Replacements in a nanobody directed against YhbY

The target was the ribosome assembly RNA-binding protein YhbY from Bacillota, with the sequence: MINSKQRAWLRSQANPLDSLFQIGKGEMSDQLVRSLDEILSTHELLKINVLKTAEQTPAELARQLAESADADVVQVIGRRIVLYRHSEKLAKAGKAIQLP

The starting nanobody, numbered sequentially along its chain, was: EVQLVESGGGVVQPGRSLRLSCAASGFTFSDAYMHWVRQAPGKGLEWIGNILILGTTFYNPSLKSLVTISRDDSTNTLYLQMNSLRAEDTAIYYCARALVLNLEDPLPALDSWGKGTLVTVSS

Predicted starting complex, target first:
Amino acid sequence: MINSKQRAWLRSQANPLDSLFQIGKGEMSDQLVRSLDEILSTHELLKINVLKTAEQTPAELARQLAESADADVVQVIGRRIVLYRHSEKLAKAGKAIQLP
Amino acid sequence: EVQLVESGGGVVQPGRSLRLSCAASGFTFSDAYMHWVRQAPGKGLEWIGNILILGTTFYNPSLKSLVTISRDDSTNTLYLQMNSLRAEDTAIYYCARALVLNLEDPLPALDSWGKGTLVTVSS
Repeated sequence: MINSKQRAWLRSQANPLDSLFQIGKGEMSDQLVRSLDEILSTHELLKINVLKTAEQTPAELARQLAESADADVVQVIGRRIVLYRHSEKLAKAGKAIQLP
Repeated sequence: EVQLVESGGGVVQPGRSLRLSCAASGFTFSDAYMHWVRQAPGKGLEWIGNILILGTTFYNPSLKSLVTISRDDSTNTLYLQMNSLRAEDTAIYYCARALVLNLEDPLPALDSWGKGTLVTVSS
């Protein structure tokens, strides 16, 4: 679990990122969890766009996604969620994010 | 410039199999979510499925038993294997790229399209 210093730093790193993942209804399904897990394996810092069709608030969805993917919530602003999860795959390749 | 070029279409008898190819250039293929979409004559677009960066695939439930999507990042090529083809599978088949994944409504996320390859299933 990241500390407050690391979270603040990750927020600054997330600002220029484009969203790589969109969620409409926001129902937690095996397909959603599998896709999130794969994306976090290749992108430790992930920006998600929550479409207006979602029944859940972005904050509620952020908690569910982070719990399901064993990730940290870095930020929820408007309809955007930023998640962080360490990737052993990227770490072995020397490409993992270096947390302060 | 992003280019997607489908090939492998043509006339095929019912019950046969066919593999379509899509050659990609102008972007880092290994960083993209790749999709197949088809459009039968006089019909709307029908999403077939996709393949993610590490090879995880998702399929339209109505087509899941009939199709297999694969990718070869060393040759920048996307494949669609179709089995037990029927007349209703006659369509233009498109290769498409997404930089943003939306499994619930994938078509609006497709930002680059090939010109398509025609598959005609006829005896």

All structures and outcomes described here were computed rather than measured, and may not reflect real binding.

In the presence of Ile53Leu, predicted binding to the target was enhanced. With either side chain, the backbone of this CDR2 residue hydrogen-bonded to Glu38 in a target helix, and the backbone of binder Gly55 now did so too. Leucine may therefore have helped the loop settle around the glutamate. This mutant became the parent, the design on which further replacements were made.

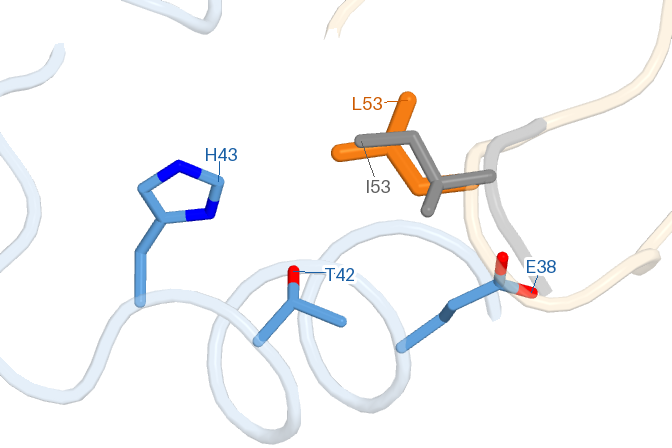
Ile53Leu with target Glu38, Thr42 and His43, showing the old side chain in gray, the new one in orange and target residues in blue. Dashes in these pictures mark polar contacts in a single prediction; only those that persist from model to model count as bonds in the text.

In the model, Leu101Thr appeared to leave the nanobody worse at binding, and the parent was retained. This CDR3 residue kept its main-chain hydrogen bonds with target Leu20 and Gln22, still lay against Phe21 and also reached Ile39. Binder Glu104, however, lost a hydrogen bond to the backbone of target Gly26, and the smaller threonine may have filled its site less completely.

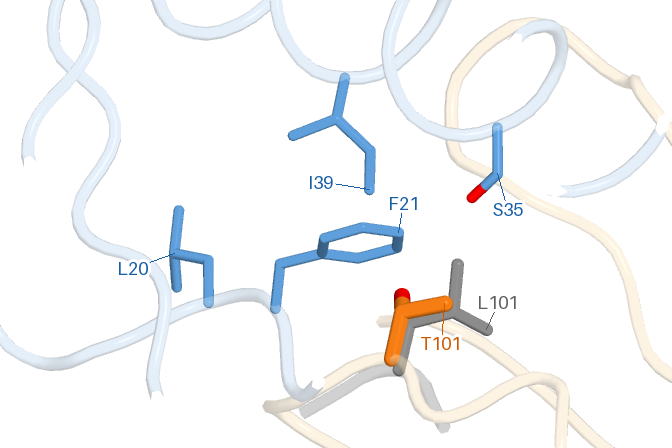
Leu101Thr beside target Leu20, Phe21, Ser35 and Ile39.

With Leu101Ile in place, the target was predicted to be engaged better than by the parent. Isoleucine preserved the main-chain pairing and the contact with target Phe21, and both it and binder Leu52 now met target Ile39. Binder Tyr33 also came against target Leu20, although binder Val100 and Phe58 gave up some packing. Bridging the target's strand and helix without losing bulk probably helped. The replacement was carried forward.

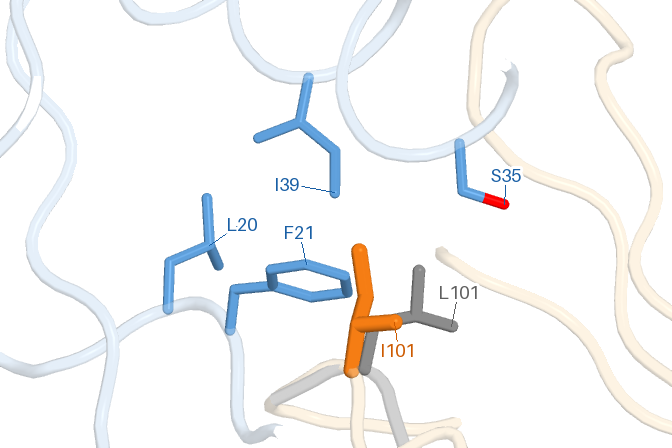
Leu101Ile beside target Leu20, Phe21, Ser35 and Ile39.

Modelled binding was diminished in the presence of Asn102Thr, which was not kept. The CDR3 asparagine had rested against target Gln22 and hydrogen-bonded to it, whereas threonine only grazed Gln22 and Leu51. Its hydroxyl presumably lacked the reach of the amide.

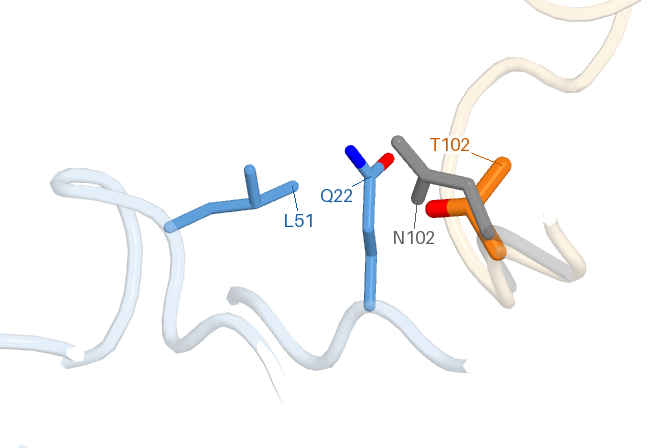
Asn102Thr with target Gln22 and Leu51.

Leu52Gly left the nanobody far worse at binding in the model. The CDR2 leucine had covered Ser35, Glu38 and Ile39 on the target helix, and glycine retained only a marginal contact with Glu38. A hydrogen bond from the backbone of binder Tyr59 to target Gln31 also disappeared. Removing the side chain probably opened a gap and loosened the loop, and leucine was retained.

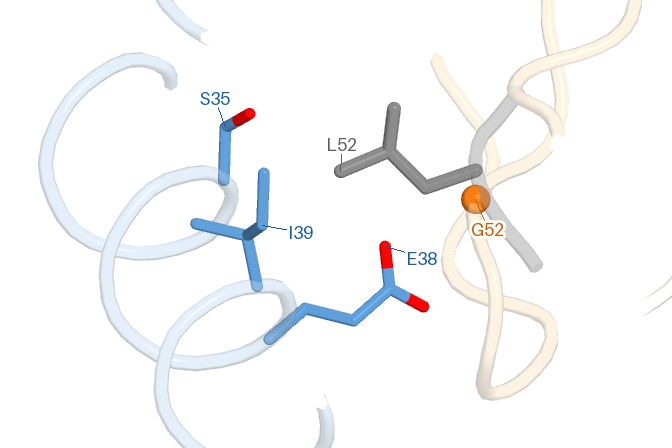
Leu52Gly with target Ser35, Glu38 and Ile39.

With Ile101Asn in place, the target was expected to be engaged about as well as by the parent. Asparagine maintained the backbone pairing and the packing against target Phe21 and Ile39, and added a hydrogen bond to Ser35. That bond may have offset the cost of burying a polar group, a compensation not seen with threonine. The parent kept isoleucine.

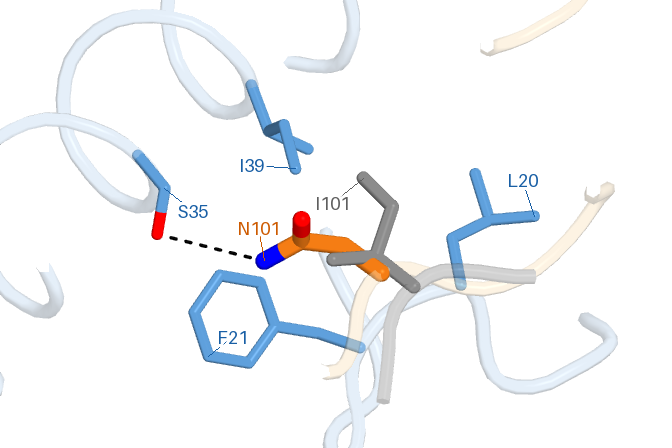
Ile101Asn among target Leu20, Phe21, Ser35 and Ile39.

In the presence of Gly55Asp, computed binding was diminished, so glycine stayed. Both residues made only glancing contact with target Glu38. A carboxylate so near that glutamate may have been repelled, or this part of CDR2 may have favored a backbone conformation more accessible to glycine.

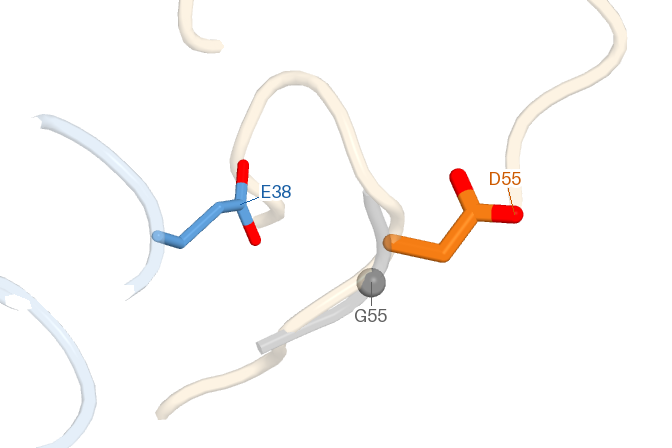
Gly55Asp near target Glu38.

According to the model, Phe58His made the nanobody a poorer binder, and it was discarded. The CDR2 phenylalanine had lain against Gln31 and Leu32 of the target helix. Histidine kept Gln31 and hydrogen-bonded to Ser35 but lost Leu32, while the backbone bond from binder Tyr59 to Gln31 also went. The new polar contact apparently did not repay the loss of a larger, more hydrophobic ring.

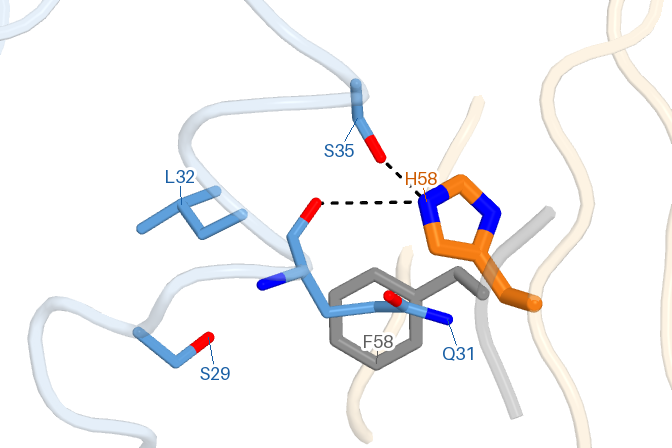
Phe58His with target Ser29, Gln31, Leu32 and Ser35.

With Leu52Ile, predicted engagement of the target fell far below that of the parent, which was retained. The mutant could not be placed reliably on the target, so its contacts were unknown. Leucine had fitted against target Ser35, Glu38 and Ile39, and the poor showing of its isomer suggested that shape mattered here in addition to bulk.

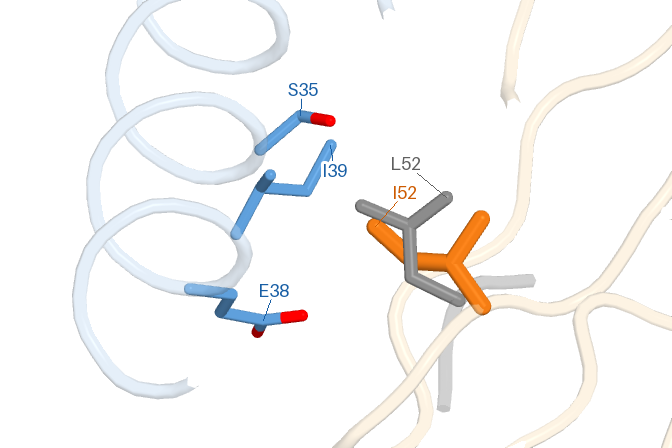
Leu52Ile with target Ser35, Glu38 and Ile39.

In the presence of Thr56Asn, predicted binding was greatly diminished, and the parent was unchanged. The CDR2 threonine had hydrogen-bonded to target Glu38 through its backbone and side chain while packing against Arg34 and Glu38. Asparagine preserved the bonds but lost Arg34, and binder Leu52 and Phe58 lost target Ile39 and Leu32, respectively. The longer amide may have disturbed the seating of the loop on the helix.

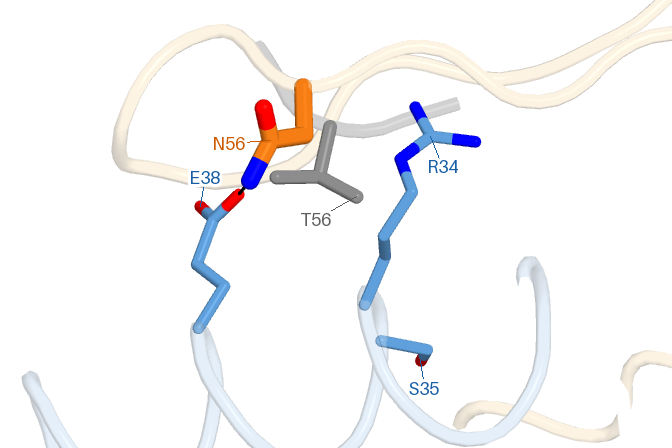
Thr56Asn beside target Arg34, Ser35 and Glu38.

In the model, Thr56Ser appeared to leave the nanobody worse at binding, and threonine again stayed. Serine formed the same hydrogen bonds to target Glu38 but no longer packed against it or Arg34. Together with the larger loss for asparagine, this suggested that the site suited a short hydroxyl side chain and also made use of the threonine methyl group.

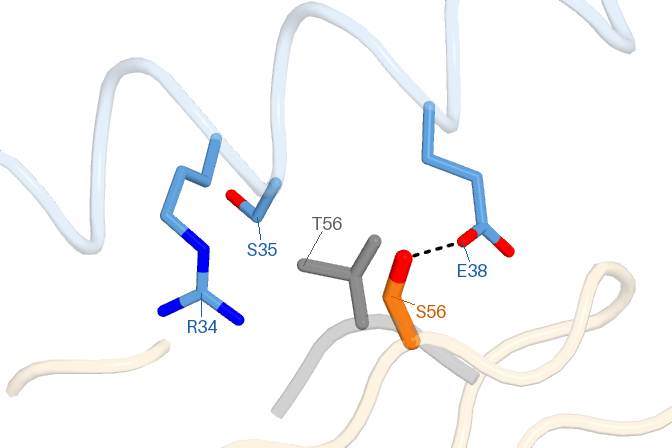
Thr56Ser beside target Arg34, Ser35 and Glu38.

With Leu54Ile in place, the target was predicted to be engaged far less well than by the parent. The CDR2 leucine had contacted target Glu38, Thr42 and Lys89, with its backbone hydrogen-bonded to Glu38. No dependable arrangement of the complex emerged for the mutant, which was dropped. Branching nearer the backbone may have been incompatible with this part of the loop.

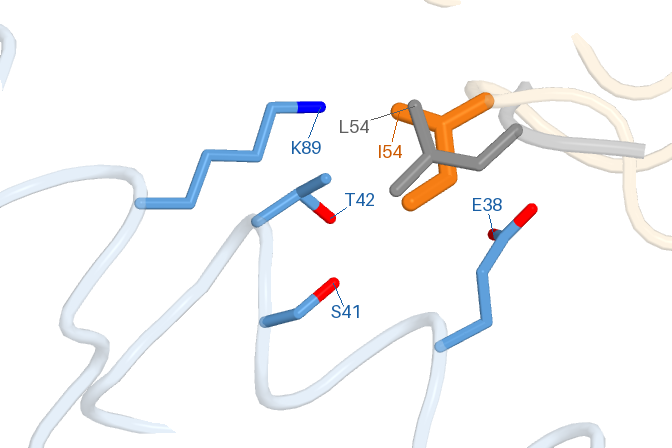
Leu54Ile with target Glu38, Ser41, Thr42 and Lys89.

Computed binding was sharply diminished in the presence of Tyr33Asn, so tyrosine was kept. This CDR1 residue had leaned on target Leu20, whereas asparagine made no persistent contact with the target. Binder Leu52, Thr56 and Phe58 also lost some packing, which raised the possibility that the aromatic ring supported CDR2.

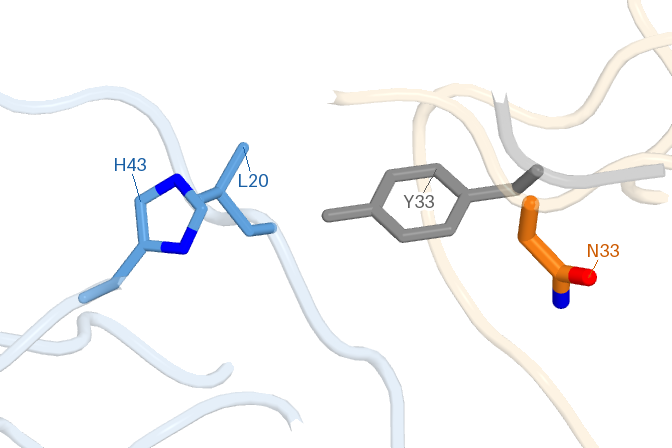
Tyr33Asn with target Leu20 and His43.

Thr57Ile left the modelled nanobody much worse at binding and was not adopted. The CDR2 threonine had only brushed target Gln31 and Ser35, and isoleucine had no consistent target contact. Binder Tyr33, Leu52 and Phe58 lost some packing, but the same losses accompanied milder outcomes, so the contacts did not explain the size of the effect.

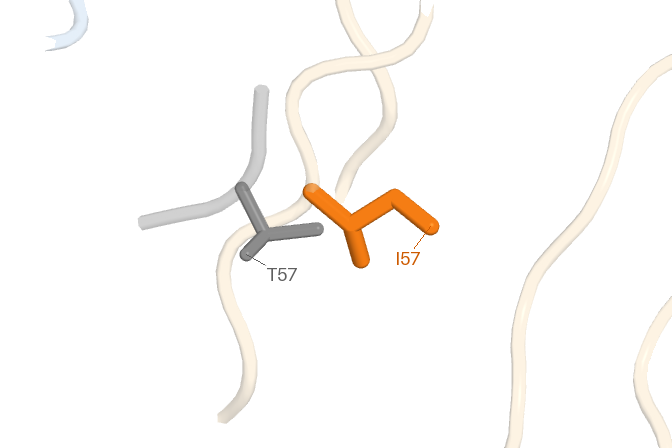
Thr57Ile, with no target residue near enough to be drawn.

With Pro108Glu in place, the target was expected to be engaged better than by the parent. Neither residue at this CDR3 position made lasting contact with the target. Elsewhere, binder Leu103 gained a main-chain hydrogen bond with target Gln22 and binder Phe58 gained packing against target Arg34 and Ser35, while binder Tyr33, Leu52 and Thr56 lost some. Removing proline may have freed the loop to pair further along the target strand, although an effect of charge could not be excluded. This mutant became the parent.

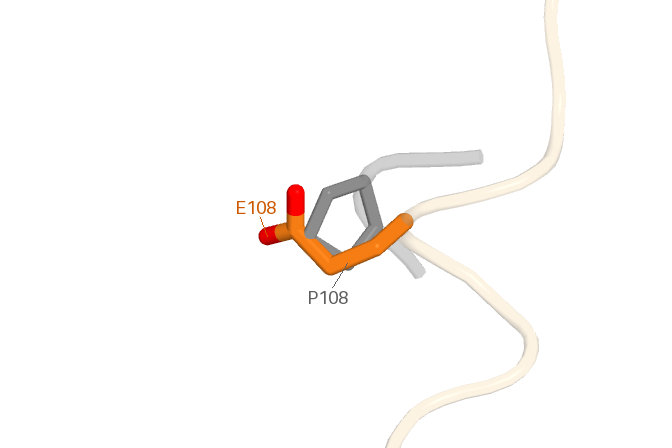
Pro108Glu, with no target residue near enough to be drawn.

In the presence of Glu104Asp, predicted binding was diminished, and glutamate was retained. The CDR3 glutamate had lain against target Gly24, Leu51 and Thr53, hydrogen-bonding to Thr53 and the backbone of Lys25. Aspartate kept these bonds but packed against Lys25 in place of Thr53. The shorter side chain perhaps reached the same partners with poorer geometry.

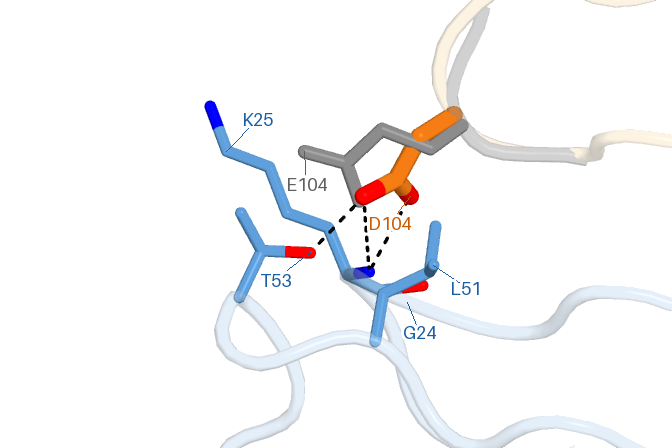
Glu104Asp among target Gly24, Lys25, Leu51 and Thr53.

In the model, Leu54Lys made the nanobody far worse at binding, and the parent stood. The position of the mutant on the target was too uncertain for contacts to be assigned. Although lysine might have paired with target Glu38, it would also have brought a positive charge near Lys89 and sacrificed the compact hydrophobic shape of leucine.

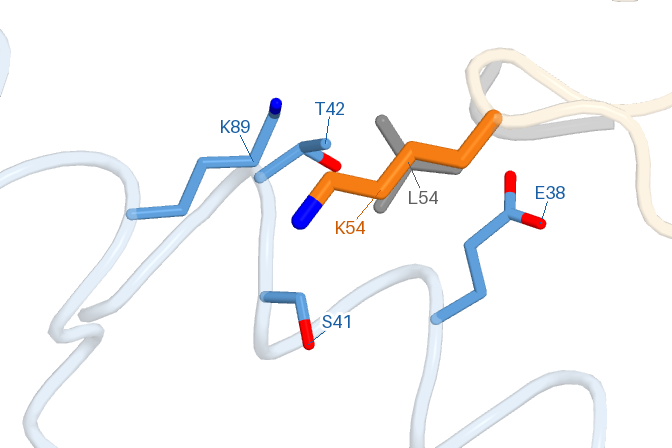
The Leu54Lys mutant laid onto the pose of the parent, with target Glu38, Ser41, Thr42 and Lys89.

With Asn102Ser in place, computed engagement of the target was poorer than for the parent, so asparagine stayed. Serine still touched target Gln22 but did not hydrogen-bond to it, and binder Leu103 lost its main-chain bond with the same residue. As with threonine, a short hydroxyl side chain seemed unable to stand in for the amide.

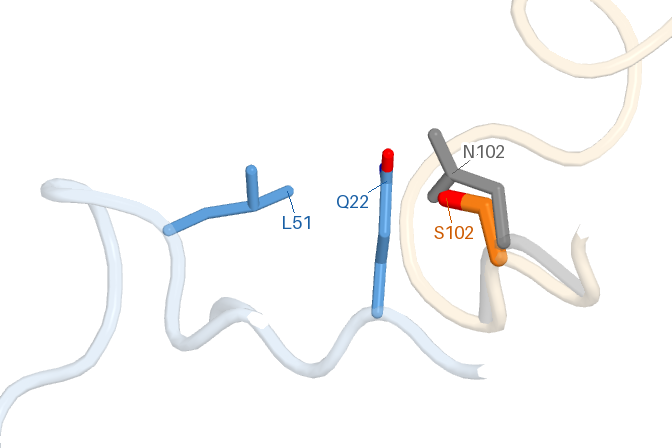
Asn102Ser with target Gln22 and Leu51.

In the presence of Glu104Gln, predicted binding was greatly diminished, and the replacement was rejected. No trustworthy binding mode was obtained. Glutamine has the length of glutamate but lacks its charge, so the bonds to target Thr53 and the Lys25 backbone probably depended on a carboxylate, in keeping with the milder loss for aspartate.

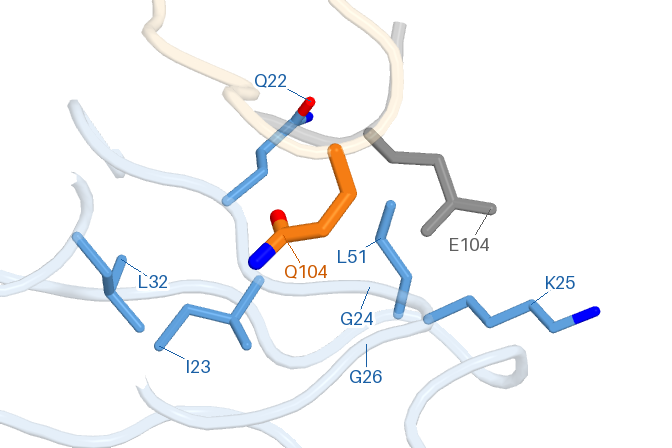
Glu104Gln with target Gln22, Ile23, Gly24, Lys25, Gly26, Leu32 and Leu51.

The best design overall was Ile53Leu/Leu101Ile/Pro108Glu. It was predicted to bind far better than the starting nanobody, and its interface was modelled with moderate confidence. Its sequence was: EVQLVESGGGVVQPGRSLRLSCAASGFTFSDAYMHWVRQAPGKGLEWIGNILLLGTTFYNPSLKSLVTISRDDSTNTLYLQMNSLRAEDTAIYYCARALVINLEDPLEALDSWGKGTLVTVSS

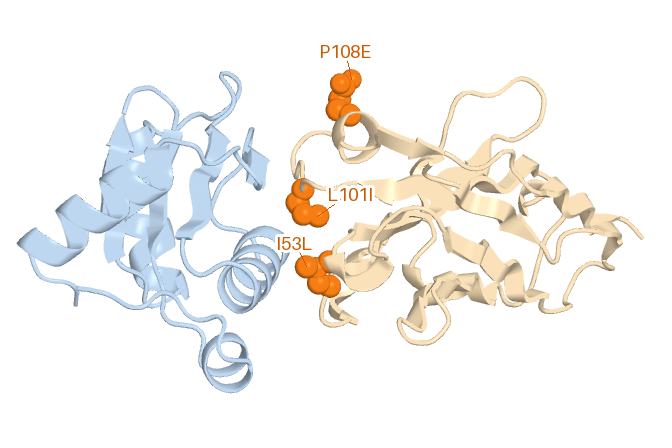
The whole final complex, with the target in pale blue, the binder in pale orange and the side chains that differ from the start as orange spheres.

Taken together, the predictions favored a binder that held the target helix from Gln31 to Thr42 with CDR2 and paired with the strand around target Phe21 and Gln22 through CDR3. On the helix, target Glu38 was the focus of hydrogen bonding, from the backbone of binder residues 53, 54 and 56 and the hydroxyl of Thr56. Around these bonds, the preferred binder residues were leucine at 52, 53 and 54, in each case over isoleucine, threonine at 56 and a hydrophobic phenyl ring at 58. Binder Tyr33, Gly55 and Thr57 were best left alone despite their sparse contacts, although only one alternative was tried for each.

Along the strand, the predictions favored main-chain pairing by binder residues 101 and 103. Position 101 called for a side chain large enough to fill the space between target Phe21 and Ile39, either isoleucine or an asparagine able to bond to target Ser35. The binder also fared best with an amide at 102 facing target Gln22, a full-length glutamate at 104 reaching target Lys25 and Thr53, and glutamate in preference to proline at 108. The changes to avoid were beta-branching at the CDR2 leucines, removal of the side chain at 52, lysine at 54, asparagine or serine at 56, and shortening or neutralizing Glu104. Preserving hydrogen bonds was not enough to sustain predicted binding when the packing around them was lost.